A binder for this cupin from Actinomycetes has to cover a chemically mixed site, where oily and aromatic side chains lie among histidines, glutamates and backbone groups that need hydrogen-bond partners. Our starting point is a 94-residue minibinder.

Target: MGHVFRKGEIGRSPGGTLTFEGGRYGADVSFFLLDAEAGHGPKPHTHPYGEVFGLRSGAARFTVGDATVEAGPGDIVVAEPGEPHGFVSLGPDRLDMACIHAHGHMVTEWLPEQT

Starting binder: GLDFSDFTDEEVEEAAEEFEDLVDAILESGGKMSAREFLNQLLMMGYKRFPFRVFRQFKKMIRKRLKKEGASEEAAEEARRAEALFEAVEDQMI

A model of the two together, with the target as the first chain:
């Protein structure tokens, strides 16, 4: 049969972010369900696969490749494989966003020169 | 192109064992190491590509060591700082 994970069965960080790697269950995707206050977010980094961000509430400023863009509820942001990306939650509302990695196991590639 | 295949379970455990010095450094700092310091250590160790599964094993190693330190107020504060570090590092993987 299928897999059903009820609310609370997948652990959350103290800040409320849920992390799920689908590869163990035959799914070729992984994701974070982000719940972030203003000012939080990753500095630029890459993945060897694409990542899709779907904003449900709040707002964020993204750096994707060479572009900087502000996104809000209903917007979709895409980082291509190997494309540097990062974001910051803008507030005042908390950023509620699904961050979908196009791979069953998550991998992060660090950029050696951080700001 | 680049191979982004994940580690096997055995490779994950072997990679995590390479972190023993980093585990010691975090514990000696009382859990005060910053996420930036942690990431810089990973780069110095050669982990430009870092699987989330290896990070999970690292968290498990730290938690195990902190439980051995007992239940004092000081140990509880150290544990809270370690969990804050884990969250800050995890946020950089999004």

Every structure here, and every verdict on binding, is computed rather than measured. Each variant is made from the current lead, the best design so far, and compared with it.

## Variant 1

We begin with R36->K/K48->R/F52->Y. Binder R36 has no steady contact, K48 pairs backbones with target W110, and F52 rests on target T19, E21 and M106.

The variant is predicted to be the stronger binder and becomes the current lead. Y52 keeps those contacts, R48 adds hydrogen bonding to target W110's backbone, and K36 grazes target E113. The added bonding may help, but no change is isolated.

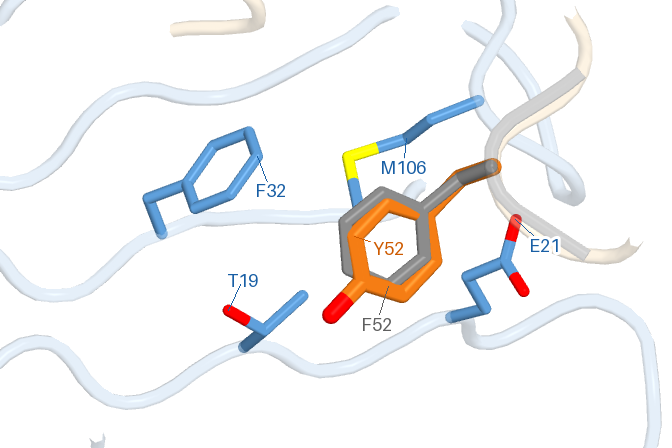
F52->Y beside target T19, E21, F32 and M106, with the old side chain gray, the new one orange and the target's residues blue. Here and below, any dashes link polar atoms that lie close in one sampled model; a bond that most other predictions lack is treated as absent in the text.

## Variant 2

Next is Y52->R/E87->Y/Q92->V. Binder Y52 lies against target T19, E21 and M106; E87 hydrogen-bonds to target S13 and G15's backbone; Q92 touches target P42 and W110 and bonds to K43's backbone.

Predicted binding worsens sharply. No reliable pose emerges, so the cause is unclear, though valine cannot form glutamine's side-chain hydrogen bonds.

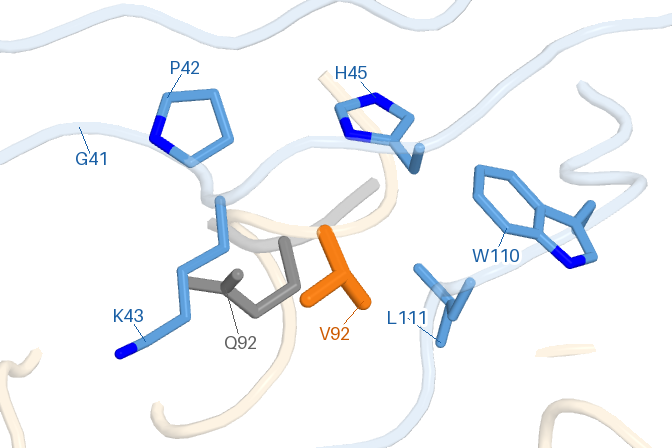
Q92->V near target P42, K43, H45 and W110.

## Variant 3

In R49->N/I94->F, binder R49 gives way after lying along target P48, V107 and E109, forming a salt bridge with the last. I94 nestles against target F32, F87 and C99.

The computed call: far worse. The binder cannot be placed with confidence. Asparagine lacks arginine's charge and reach, and phenylalanine may crowd isoleucine's spot.

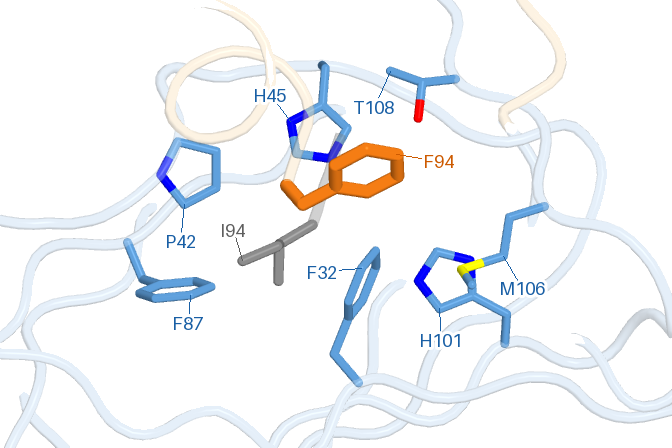
I94->F among target F32, H45, F87 and H101.

## Variant 4

Here we have F4->Y/D9->F/R56->Q. Binder F4 sits against target P48, Y49 and H103, D9 has no steady partner, and R56 forms a salt bridge with target E21.

The variant is expected to be less able to bind. Y4 keeps the ring's contacts and hydrogen-bonds to target P48's backbone, while F9 finds no partner. Neutral Q56 loses the salt bridge, a plausible cost.

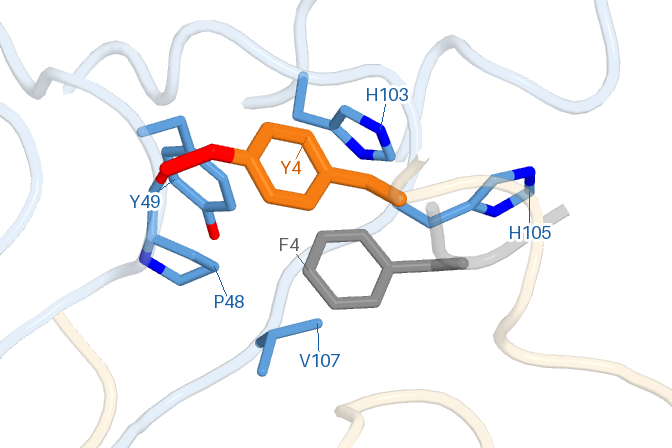
F4->Y beside target P48, Y49 and H103.

## Variant 5

R49->G/E87->R replaces the binder's salt bridge partner for target E109 and its hydrogen-bond partner for target S13 and G15.

This is modelled as a much weaker binder. G49 hardly reaches the target strand, and R87 retains only packing against target P14. Losing polar anchors at both places probably contributes.

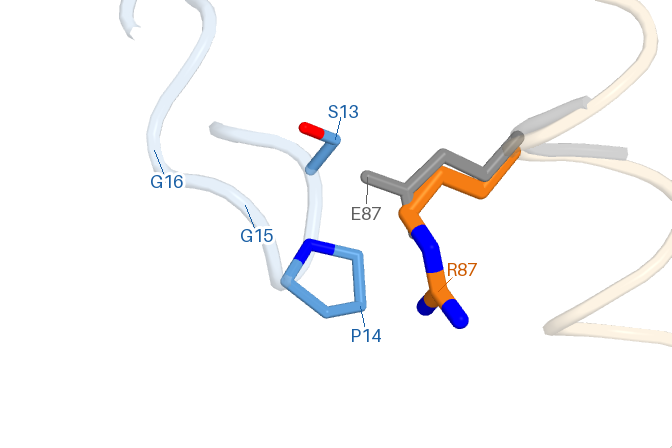
E87->R at target S13, P14, G15 and G16.

## Variant 6

Now comes F50->K/Y52->F. Binder F50 pairs backbones with target T108 and leans on W110; Y52 covers target T19, E21 and M106.

Binding is predicted to fall steeply, and no dependable pose results. Since the starting binder already had F52, suspicion falls on K50, which swaps an aromatic partner for the target's tryptophan for a charge.

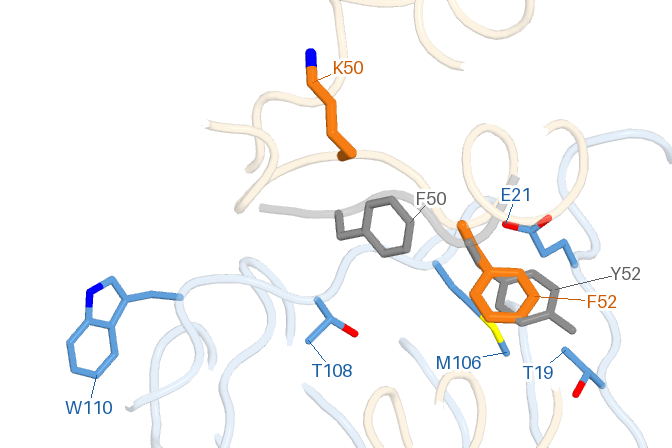
Y52->F and F50->K with target T19, E21, M106, T108 and W110.

## Variant 7

F4->M/R49->N alters two binder residues that share target P48. F4 also meets target Y49 and H103, and R49 meets V107 and E109.

The prediction: worse. M4 makes no lasting contact, and N49 only brushes the target strand. The missing ring and salt bridge could both matter.

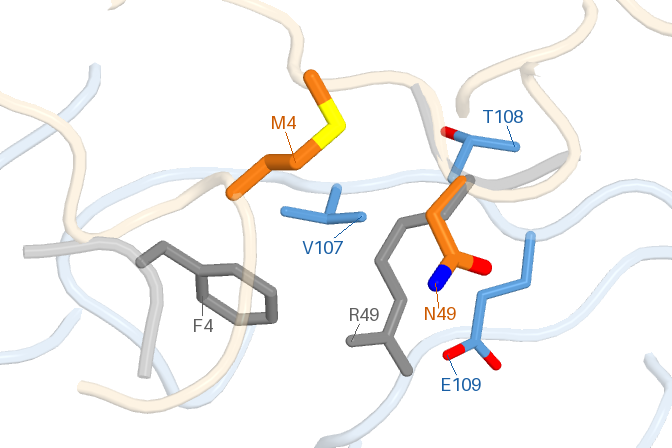
F4->M and R49->N near target V107, T108 and E109, with the old binder laid onto the new pose.

## Variant 8

F50->L/E87->Q is chemically conservative. Binder F50 contacts target T108 and W110, and E87 contacts target S13, P14 and G15.

The model leaves this variant less able to bind. L50 keeps both partners, but Q87 holds only the bond to G15's backbone. The carboxylate may suit this loop better, or leucine may cover the tryptophan less well.

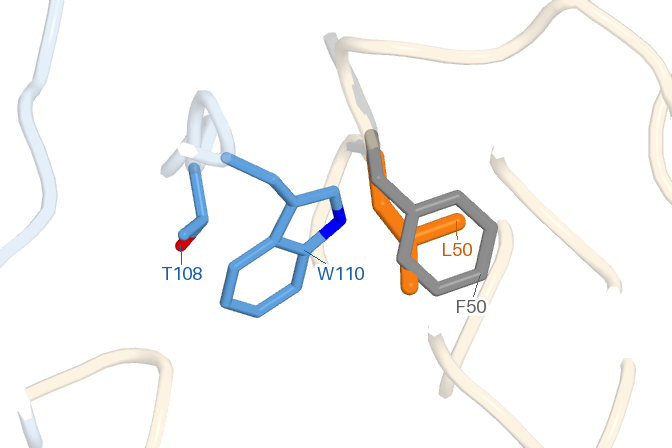
F50->L beside target T108 and W110.

## Variant 9

In G1->D/R49->H/R56->K, binder G1 has no steady contact to lose, while R49 and R56 form salt bridges with target E109 and E21, respectively.

The result is a weaker binder by prediction. D1 stays unengaged, H49 hydrogen-bonds to E109 but leaves target P48 and V107, and K56 scarcely reaches E21. Both salt bridges disappear, which likely hurts.

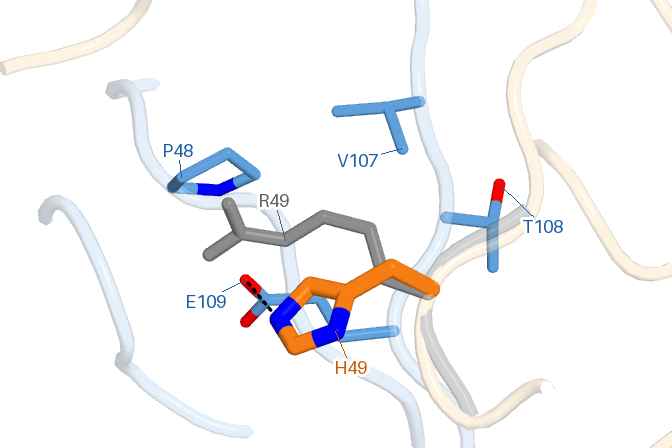
R49->H near target P48, V107, T108 and E109.

## Variant 10

Next is S5->Q/D91->M. Binder S5 has no steady partner, and D91 only skims target T17, H40 and P42.

Predicted binding improves, making this the current lead. Q5 remains unengaged, while M91 settles against target L34, G41 and P42. Elsewhere, binder F7 gains target V107, Y52 gains F32, and M93 gains a backbone hydrogen bond to T108. A flexible, oily side chain probably suits this nonpolar patch better than aspartate, although M91 is not tested alone.

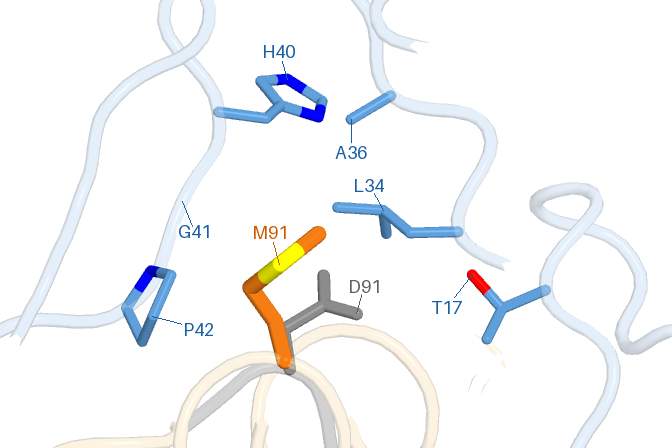
D91->M among target T17, L34, H40, G41 and P42.

## Variant 11

F4->A/R49->K trims the binder ring touching target P48, Y49, H103 and V107, and replaces the arginine spanning target P48, V107 and E109.

The modelled verdict: worse. K49 preserves the salt bridge but touches only E109, and A4 barely reaches the target. Binder F7 also loses V107, so thinner packing is a likely explanation.

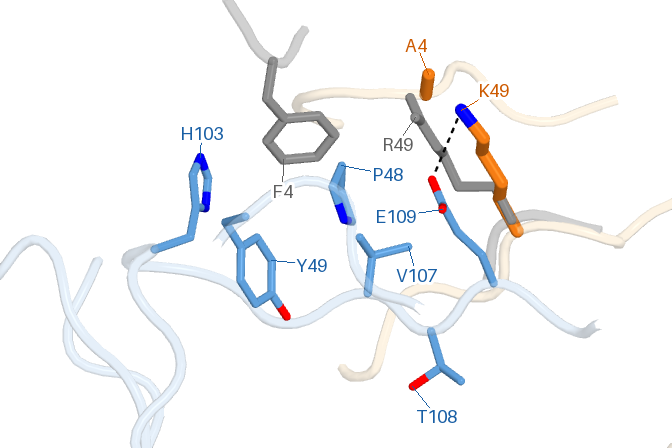
R49->K and F4->A with target P48, Y49, H103, V107 and E109.

## Variant 12

In L43->H/R49->K/E69->M, the outgoing binder residues are L43, against target W110; R49, paired with target E109; and E69, with no steady contact.

This variant is expected to bind less well. Neither H43 nor M69 engages the target, and K49 touches V107 and E109 without a salt bridge. Binder R48 also loses its backbone pairing with W110, suggesting a looser hold there.

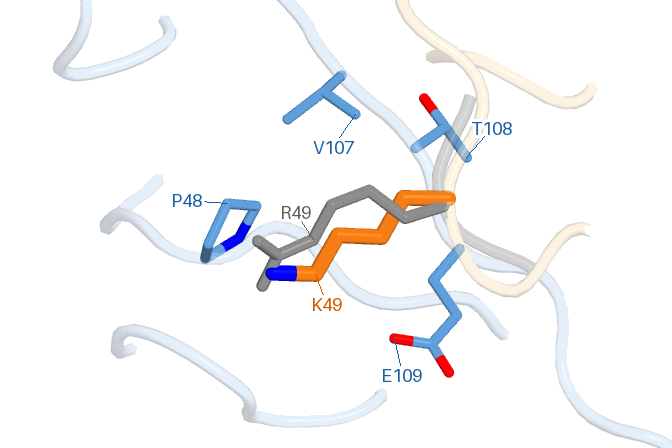
R49->K beside target P48, V107, T108 and E109.

## Variant 13

L39->I/R49->K changes another binder leucine on target W110, along with the arginine at target P48, V107 and E109.

Computationally, it is neither stronger nor weaker, and the current lead stays. I39 still meets W110, and K49 keeps the salt bridge despite losing P48 and V107. Lysine apparently can serve here, so it may not be the main problem in variants 11 and 12.

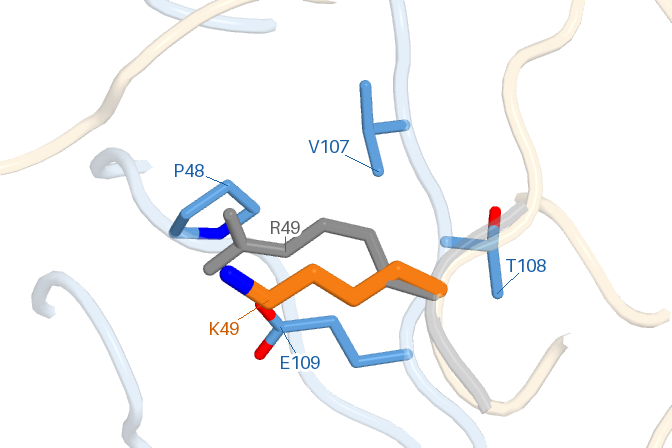
R49->K facing target V107, T108 and E109.

## Variant 14

F4->K/R49->K puts lysines in place of the binder's ring at target P48, Y49, H103 and V107 and its arginine at target E109.

Modelled binding worsens. K4 finds no stable contact, and K49 touches E109 without a salt bridge. Binder Q5 picks up P48 and H103, but seems a poor substitute for the ring.

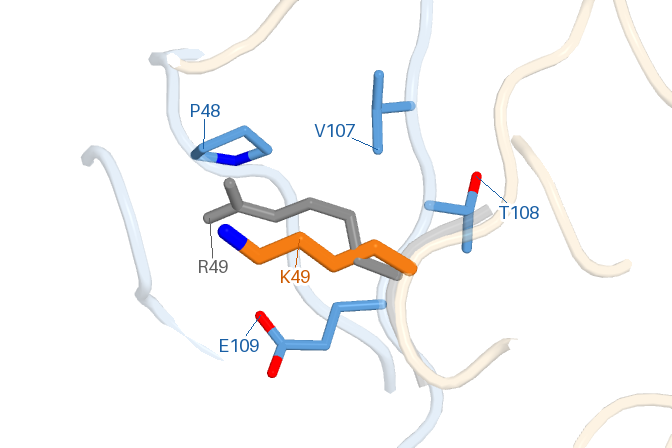
R49->K near target P48, V107 and E109.

## Variant 15

In F19->Y/L43->H/A76->R, only binder L43 starts with a steady contact, against target W110.

The computed call: worse. None of the new residues holds on to the target. Polar histidine again loses W110, a likely cost, though the other changes could affect the binder's own fold.

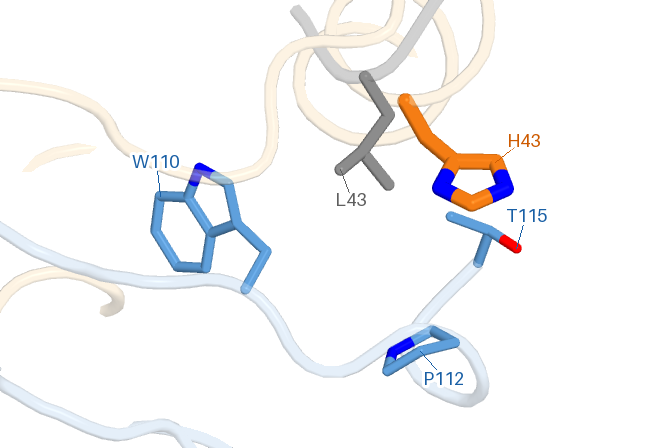
L43->H near target W110, P112 and T115.

## Variant 16

L43->W/M93->Q replaces two binder residues that press on target W110. M93 also touches target T108 and hydrogen-bonds to it through the backbone.

The variant is predicted to be far less able to bind. W43 makes no steady contact, and Q93 keeps only packing against T108. Stripping both partners from W110 probably explains much of the drop.

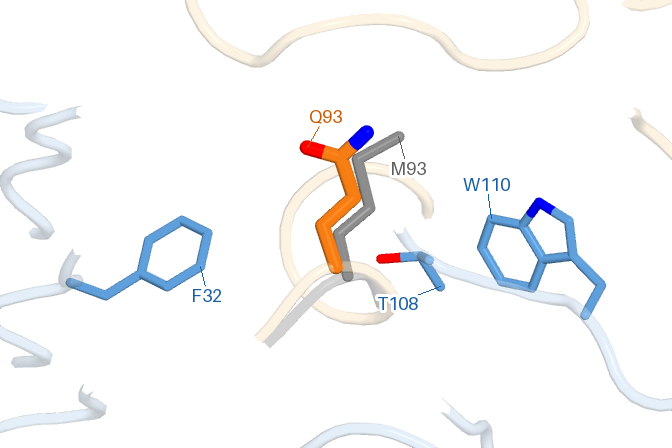
M93->Q beside target F32, T108 and W110.

## What this target wants

The best design is variant 10, carrying S5->Q/R36->K/K48->R/F52->Y/D91->M. It has a confidently modelled interface and is predicted to bind far better than the start.

Final binder: GLDFQDFTDEEVEEAAEEFEDLVDAILESGGKMSAKEFLNQLLMMGYRRFPYRVFRQFKKMIRKRLKKEGASEEAAEEARRAEALFEAVEMQMI

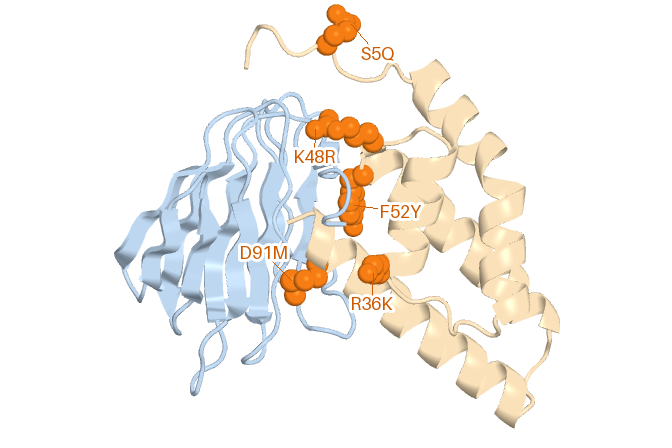
The whole final complex, with the target pale blue, the binder pale orange and side chains that differ from the start as orange spheres.

Because changes always came in groups, advice on single positions is inference. The predictions favor surrounding target W110 with nonpolar binder residues: leucine or isoleucine at 39, L43, F50 and M93. They also favor binder F4 against target P48 and Y49, an aromatic at 52 over T19 and M106, M91 on L34 and P42, and I94 against F32, F87 and C99.

Polar contacts complete the interface. Binder residues 48, 50 and 52 pair backbones with target W110, T108 and M106. The predictions favor arginine, or possibly lysine, at binder 49 for target E109, R56 for E21, E87 for the S13–G15 loop, and Q92 for K43's backbone.

They argue against removing the ring at binder 4, dropping the positive charge at 49 or 56, and replacing the nonpolar partners of target W110 with polar ones. Extra bulk offers no guarantee either: variants with tryptophan at 43 or phenylalanine at 94 are both predicted to bind far worse.